# Designing a nanobody against an RTX toxin-activating acyltransferase

The target is a lysine-acyltransferase from Pseudomonadota, a type of enzyme that activates RTX toxins by attaching fatty acyl chains.

Target sequence: MSDIDLYAGIGYALELLARSDYHRAFPASPYIAVEILPPLNRGQFRFYLADDHVPQGMVTWAWLDGAVEEEILQTCRALHAHEWNCGPCLFINDFIAPHGNSRAVIHDLKSCGFLTERVSGIRRHRDGSLRCVKNSRVRLGQPPGSRQSSKTMR

Starting nanobody: QVQLVESGGGLVQAGGSLRLSCAASGRTSTILEMGWFRQAPGKERDIVAAISMNRDIIYYADSVKGRFTISRDNAKNTVYLQMNSLKPEDTAVYYCNAVLSGIVSLSNPDSWGQGTQVTVSS

In silico complex, binder last:
Amino acid sequence: MSDIDLYAGIGYALELLARSDYHRAFPASPYIAVEILPPLNRGQFRFYLADDHVPQGMVTWAWLDGAVEEEILQTCRALHAHEWNCGPCLFINDFIAPHGNSRAVIHDLKSCGFLTERVSGIRRHRDGSLRCVKNSRVRLGQPPGSRQSSKTMR
Amino acid sequence: QVQLVESGGGLVQAGGSLRLSCAASGRTSTILEMGWFRQAPGKERDIVAAISMNRDIIYYADSVKGRFTISRDNAKNTVYLQMNSLKPEDTAVYYCNAVLSGIVSLSNPDSWGQGTQVTVSS
């Protein structure tokens, strides 16, 4: 990962965090250090830009060992730095789409080629509480313009 | 930011074999996965096979399992599709696809090749 991409990613993350009602309450410096830099340094992220290059959303993920995934699903604790790529289980750690593009980002995430039978992740409630969820089947699907339809993909 | 060039298509009789290649260039370190899709006349584009670039995970559509093999050469940034025991229903334009990490366009987050024609005659 080039240094330019890392610095651009940090800038995009700061803008998206500031615009997220949930995330804007967190101290930015510790949040970036714990939640943003590890996946950015590993290339385990996407930032989605509009045509005018304004960031519309982001997603970060980890590849967890099964025991780590089980612990995270039970406790919703933050990942330690060494855990971001420690096994085969896909875990969506952060998802931010404050401009109302959450469906498009979720559609892309479910349509991208993460080759796994399952995915887990964190969901955030309006009251700031966290819920870690496990879903079946990542998409192995269609090119742009294809309709996603699945009982698990809404 | 990533360009894909397919090759290896052509005309072959049923039961024959072809090997498709897809060479990636540009920011290839951002590639998470590469795969092959195909589109027959009058049909939608469907996935054929896909391979992760750094996790050794492979997917095949049910219709090609046992006949097609996807592989990669990371030194050449190239993915191959070995197609054996070809049937007329395998006739289609085959497209290479790359799923990227990093900074992408919301409207078109993947990279696609221009496609290569495979025709299987009976």

The site includes a target strand running from F45 to L49, a helix bearing D108 and C112, the loop after it, and W61 and W63. The nanobody's CDR3 initially pairs with the strand through backbone hydrogen bonds, while CDR1 and CDR2 reach the loop and the tryptophans. Numbering is sequential along each chain, with no antibody scheme applied.

All structures and outcomes here are computed predictions, untested by experiment. Each trial mutates the running best, initially the starting nanobody, and is compared with it.

## Y59H + V104L + L106P

What do these CDR2 and CDR3 mutations do? They are predicted to diminish binding sharply, and the complex cannot be modelled reliably. Beforehand, binder Y59 touches target L140, while binder V104 and L106 pair with the target strand. Proline lacks a backbone NH, so it may break that pairing, though its effect is not isolated.

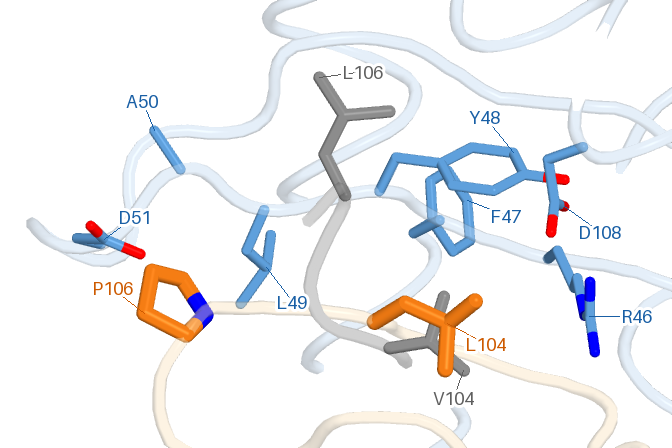
L106P and V104L are laid onto the earlier design's pose near target R46, F47, Y48 and L49, with old side chains gray, new ones orange and target residues blue. Throughout, dashed lines are the polar contacts of just the one model drawn; the text follows the consensus of the predictions, so the two can differ.

## V104T + P109Y

How does CDR3 take a threonine and a tyrosine? Predicted binding is greatly diminished, with no dependable placement. Threonine brings a hydroxyl to where binder V104 rests on target Y48, and tyrosine replaces a compact, rigid proline beside target D108. Either could unsettle the loop.

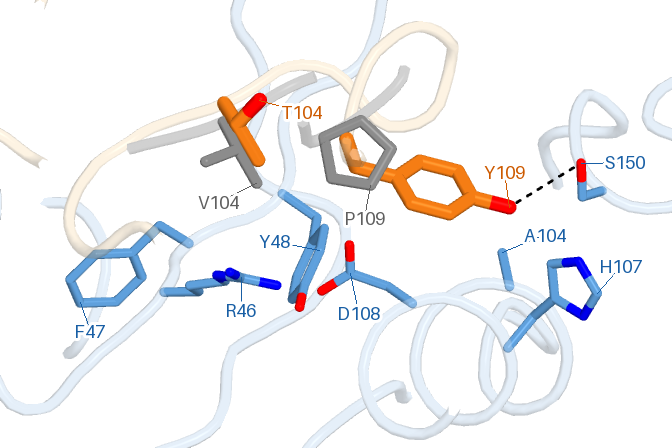
V104T and P109Y are shown with target R46, Y48 and D108.

## N54R + I57A

What follows from lengthening one CDR2 side chain and shortening another? The pair is predicted to boost binding and becomes the running best. Binder N54 has no lasting contact, whereas arginine reaches far enough to hydrogen-bond with the backbone of target R42 and G43. Binder A57 still touches target L115, as isoleucine does. The nanobody also shifts, bringing its V104 and P109 into contact with target R46, so the gain may have several sources.

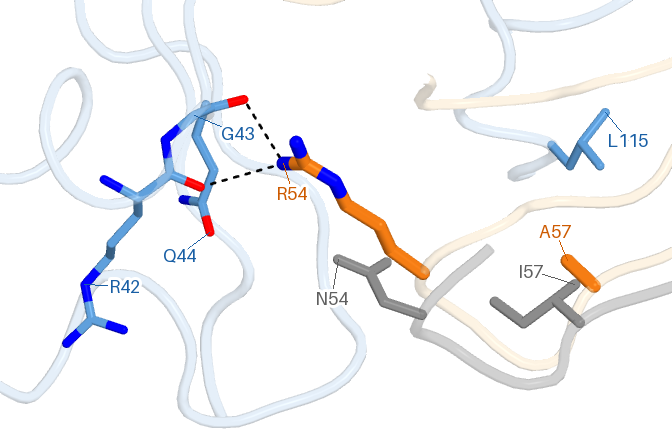
N54R and I57A are shown with target R42, G43 and L115.

## R55H + V104E

What happens with histidine in CDR2 and glutamate in CDR3? The pair is predicted to diminish binding severely, leaving the nanobody's position uncertain. In the running best, binder R55 lies against target W63 and hydrogen-bonds to the target G87 backbone, which histidine may be too short to reach. Glutamate places a charge where binder V104 fits against target R46 and Y48, and even the nearby arginine evidently does not rescue the variant.

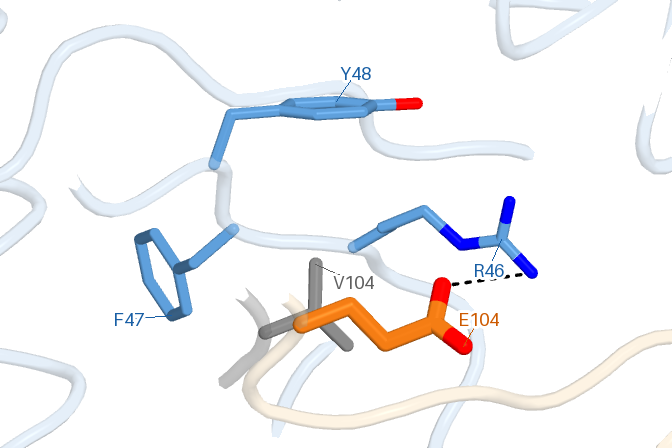
V104E is shown with target R46, F47 and Y48.

## R27F + Y59K + S101M

How does the design fare with a mutation in each CDR? Modelled binding is much diminished. Binder R27 gives up its salt bridge with target D5, and phenylalanine finds no stable partner. K59 leans more on target L115 than tyrosine does, but brings positive charge near target R139. M101 touches target G43 without serine's hydrogen bond. Lost polar bonds and added repulsion plausibly combine.

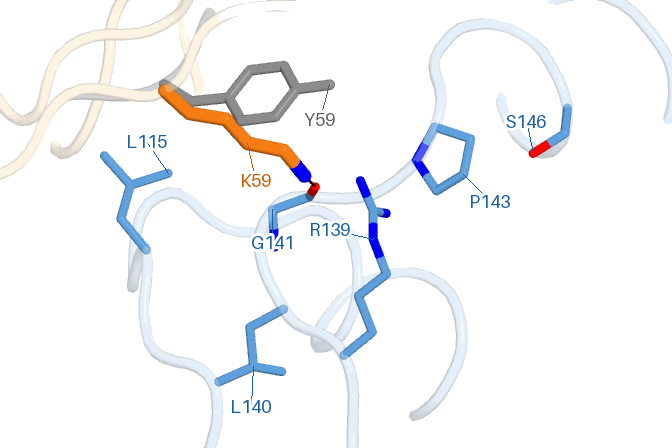
Y59K is shown with target L115, R139 and L140.

## R54Y + V99Q + V104F

What comes of two aromatic rings and an amide? They are predicted to diminish binding heavily, and no trustworthy complex emerges. The mutations remove the binder arginine that bonds to target R42 and G43, make the contact with target C112 more polar, and add bulk beside target Y48. Binder V104 may suit the strand because it is small, nonpolar and beta-branched, but every replacement comes with other mutations.

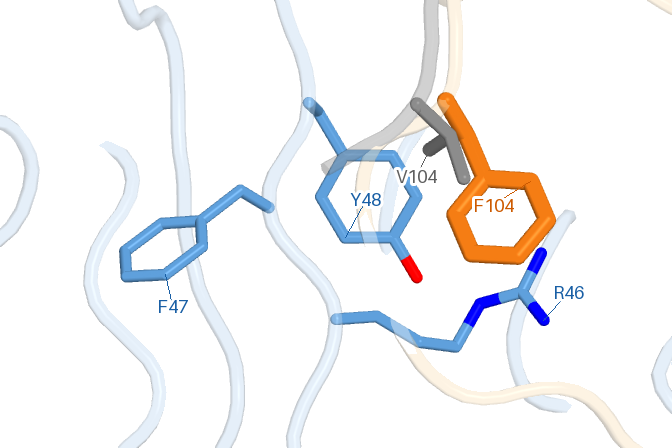
V104F is shown with target R46, F47 and Y48.

## A57G + Y59T + L100Y

What do two smaller side chains and a larger one achieve? Predicted binding is essentially unchanged, so the running best stays. Binder G57 loses alanine's contact with target L115, while T59 hydrogen-bonds to that residue's backbone. Y100 keeps leucine's bond to target R46, which uses the binder backbone. In a shifted arrangement, binder L32 and E33 gain target F114, but binder R54 loses its hydrogen bonds. These changes appear to cancel.

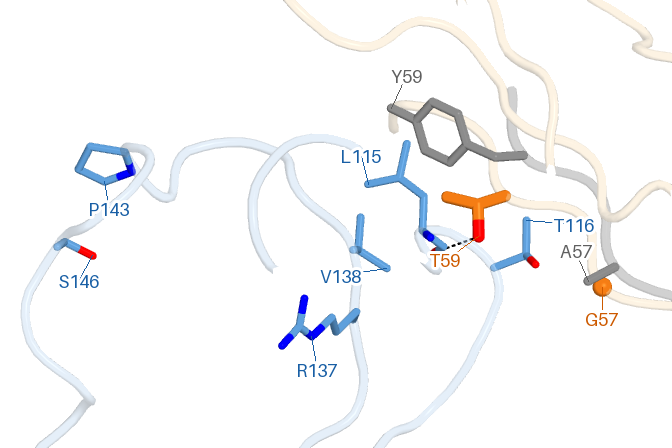
Y59T and A57G are shown with target L115 and T116.

## L32V + L100I + S105D

What results from two hydrophobic swaps and an added acid? The trio is predicted to diminish binding. Shortening binder L32 to valine loses its contact with target W61. I100 retains the backbone bond to target R46, and D105, like serine, only grazes target L49. The nanobody moves, gaining contacts with target D3 but separating its I103 from target F47 and its A57 from target L115. Poorer hydrophobic contact is a likely cost.

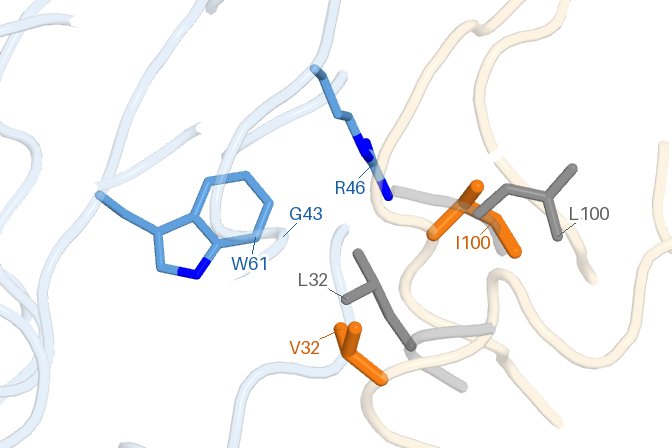
L100I and L32V are shown with target G43, R46 and W61.

## G102R + L106A + P109F

How does CDR3 respond to this redistribution of bulk? Computed binding is drastically diminished, and the model cannot settle on a complex. Binder G102 normally pairs with the backbone of target F45 and F47, where arginine might crowd the fit. Alanine shortens binder L106's reach across target Y48, Q56, N101 and A104, and phenylalanine replaces the proline beside target R46 and D108. Their effects cannot be separated.

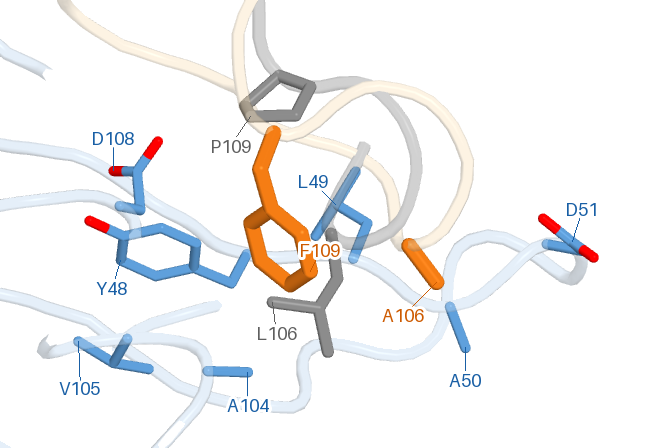
L106A and P109F are shown with target Y48, L49, A104 and D108.

## E33N + R55M + Y59L

What does replacing two charges and a tyrosine do? It leaves predicted binding about level, and the mutations are not kept. Binder N33 engages target G113 and L115, which glutamate only brushes, and L59 reaches target L140. However, M55 loses arginine's hydrogen bond to target G87 and most of its contact with target W63, while binder R54 lets go of target R42 and G43. Gains along the target's loops seem to offset these losses.

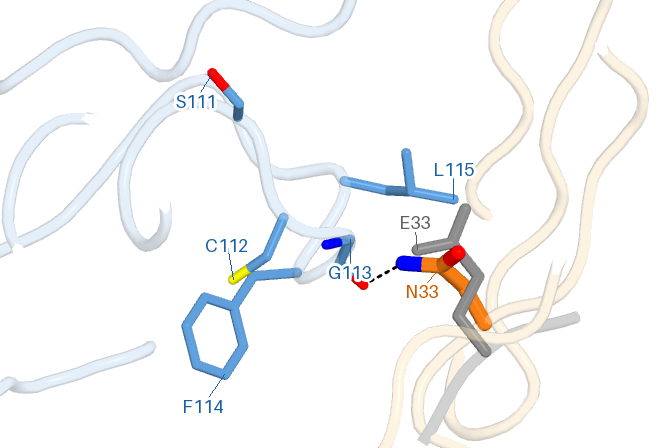
E33N is shown with target G113, F114 and L115.

## E33R + A57L + D110N

What if the nanobody sheds two acids and gains a leucine? The combination is predicted to boost binding and takes over as the running best. Binder R33 lies along target G113 and L115, improving on glutamate's glancing contact. L57 keeps the contact with target L115, now joined by binder A50. Binder D110 forms a salt bridge with target R46 but sits near the negative target D108. Asparagine still hydrogen-bonds to that arginine and probably relieves the repulsion.

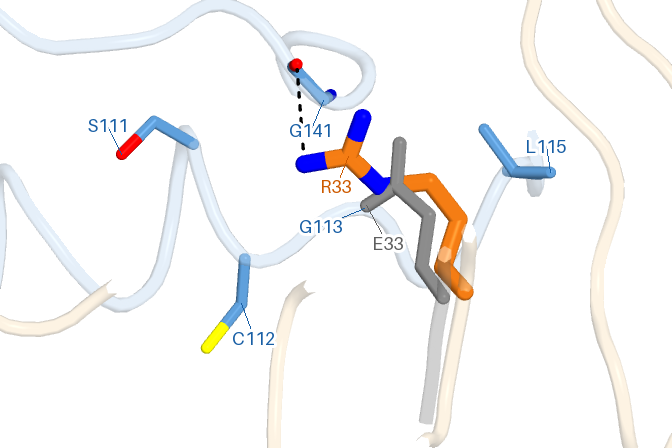
E33R is shown with target C112, G113 and L115.

## A50S + R55S + N110I

Where do two serines and an isoleucine lead? They are predicted to diminish binding substantially. Binder S50 loses alanine's contact with target L115, and S55 abandons arginine's contacts with target W63, N85 and G87. I110 touches target C112, but its side chain cannot hydrogen-bond to target R46. Binder R33 moves from target G113 and L115 to F114 and a salt bridge with E117, which apparently cannot cover the losses.

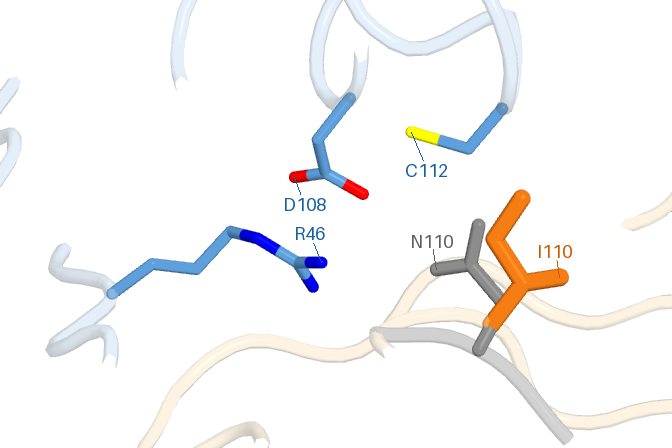
N110I is shown with target R46, D108 and C112.

## R33E + L57Q + V99F

What happens when glutamate returns alongside glutamine and phenylalanine? Binding is predicted to get a boost, making this the running best. Binder V99 touches only target C112, whereas phenylalanine spreads across target R46, L109, C112, G113 and F114, a largely nonpolar patch suited to a broad ring.

The nanobody shifts, and its E33 hydrogen-bonds to target T116 and the L115 and T116 backbone, despite the nearby negative E117. Binder Q57 gives up leucine's contact with target L115, which framework residues F37 and I47 now cover. Since the earlier design also has E33, these new bonds probably depend on the repositioning.

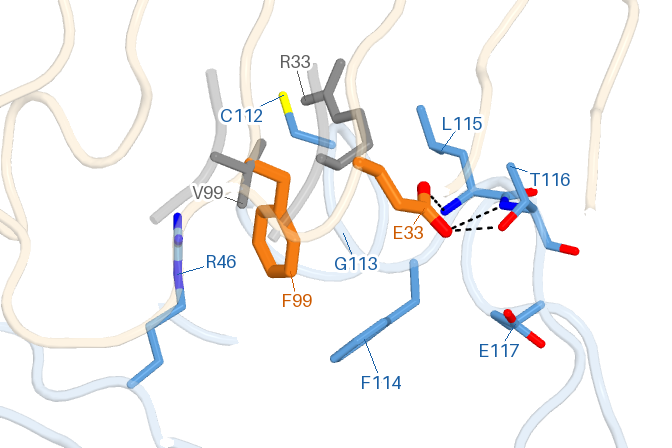
R33E and V99F are shown with target R46, C112, F114, L115 and T116.

## I58K + F99R + L106A

What is the effect of two positive charges and an alanine? Predicted binding is diminished. Binder K58, like isoleucine, scarcely meets target T116. R99 forms a salt bridge with target D108 but keeps only target G113 from the ring's patch. A106 preserves its backbone pairing with target L49 while losing target A104. The salt bridge seems insufficient to replace the lost nonpolar contact.

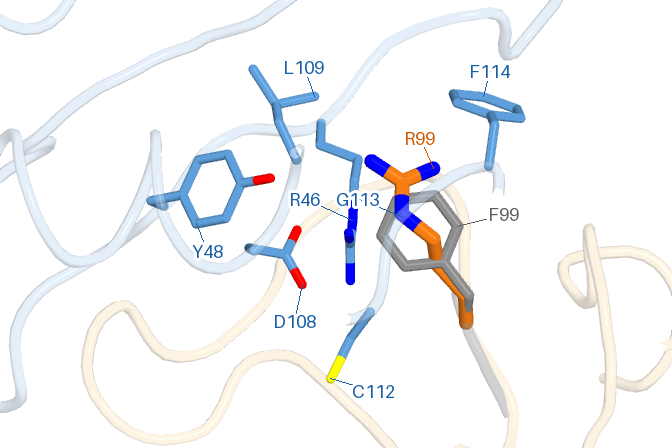
F99R is shown with target R46, D108, L109, C112, G113 and F114.

## L32Y + S52T + L100P

How do tyrosine, threonine and proline fare together? They are predicted to diminish binding by a wide margin. Binder Y32 hydrogen-bonds to target W61 and W63 but loses leucine's contact with target F114. T52 loses serine's faint contacts, and P100 keeps the backbone bond to target R46. As the nanobody shifts, its E33 loses target F114 and the backbone bonds to L115 and T116, which may outweigh the new bonds.

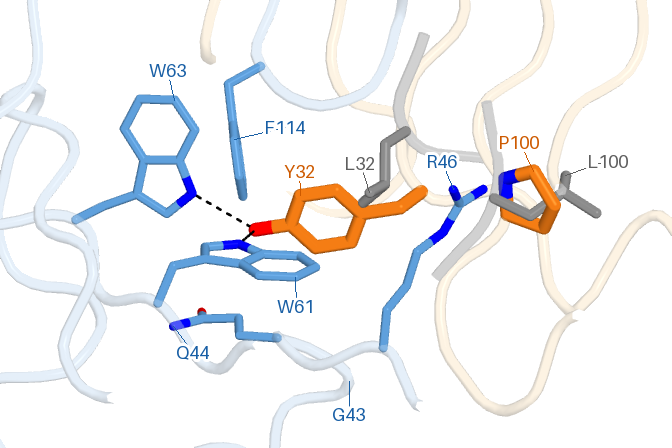
L32Y and L100P are shown with target R46, W61, W63 and F114.

## G102E + I103L

What do these neighbouring CDR3 mutations do? Modelled binding is strongly diminished. Binder E102 retains glycine's strand pairing and adds hydrogen bonds to target S2, D3 and I4. L103 adds target Y12 and F47 to isoleucine's contacts. These local gains do not explain the result. The cost may lie in the accompanying shift, which separates binder L32 from target F114 and breaks binder E33's bonds to target T116.

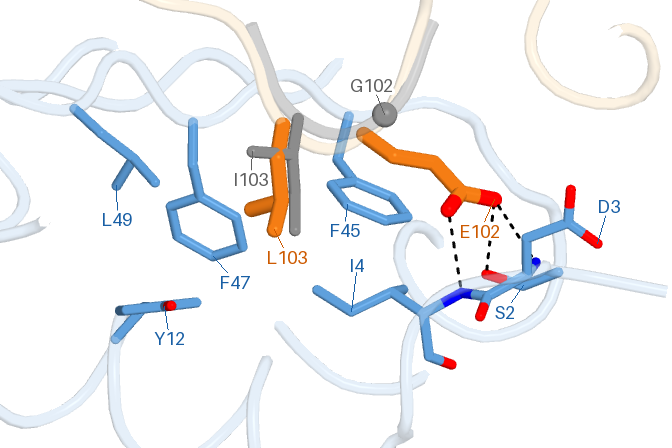
G102E and I103L are shown with target S2, D3, I4, Y12, F45 and F47.

## R54D + Q57S + F99L

What follows from a charge reversal and two smaller side chains? The set is predicted to diminish binding greatly. Binder D54 loses arginine's contacts with target W63 and N85. S57 picks up target L115, but L99 reaches only target C112 and F114 from the ring's wider patch. Binder E33 also parts from target T116 as the nanobody moves. Several supports vanish together, so none can take the blame alone.

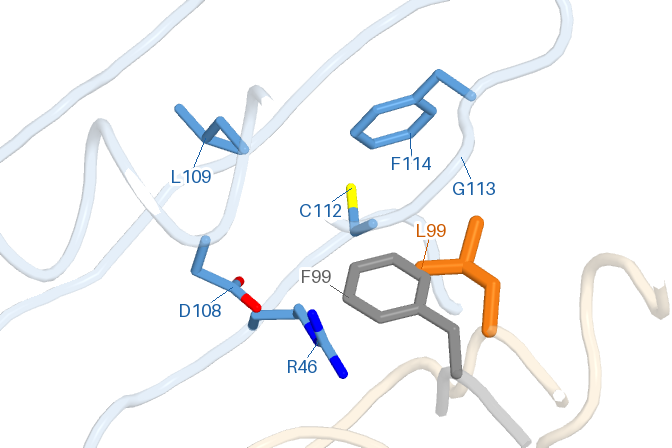
F99L is shown with target R46, L109, C112, G113 and F114.

## The final design

The overall best comes from the R33E + L57Q + V99F trial. Relative to the start it carries N54R + I57Q + V99F + D110N, with position 33 back at glutamate. It is predicted to bind far more strongly than the start, with a confidently modelled interface.

Final sequence: QVQLVESGGGLVQAGGSLRLSCAASGRTSTILEMGWFRQAPGKERDIVAAISMRRDQIYYADSVKGRFTISRDNAKNTVYLQMNSLKPEDTAVYYCNAFLSGIVSLSNPNSWGQGTQVTVSS

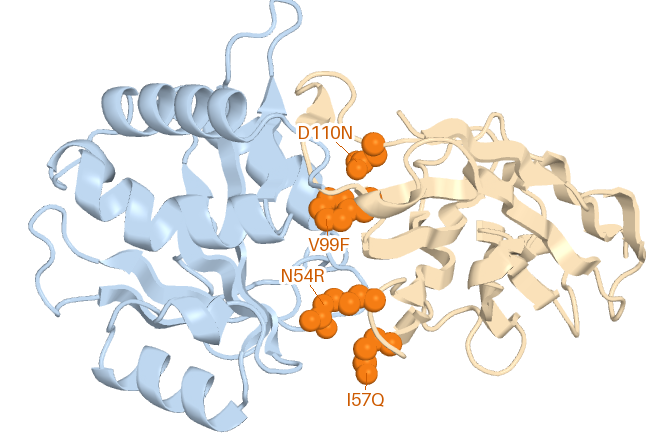
The final complex shows the target in pale blue, the binder in pale orange and side chains that differ from the start as orange spheres.

## What this target wants

Because mutations come in groups, these preferences are inferences. The predictions favor a CDR3 that pairs with target F45, F47 and L49, using glycine at binder 102, valine at 104 and leucine at 106, with proline at 109. They also favor an aromatic ring at binder 99 against the patch around target C112 and F114, and a neutral hydrogen-bonding side chain at 110 between target R46 and D108.

Outside CDR3, the favored design has leucine at binder 32 against target W61 and F114, glutamate at 33 bonding to target T116, and arginines at 54 and 55 beside target W63. Nonpolar binder residues 37, 47 and 50 cover target L115, while position 57 accepts varied side chains.

The predictions argue against proline or extra bulk in the strand-pairing segment, like charges near target D108 or R139, and new contacts gained at the price of pulling CDR1 away from target F114 to T116.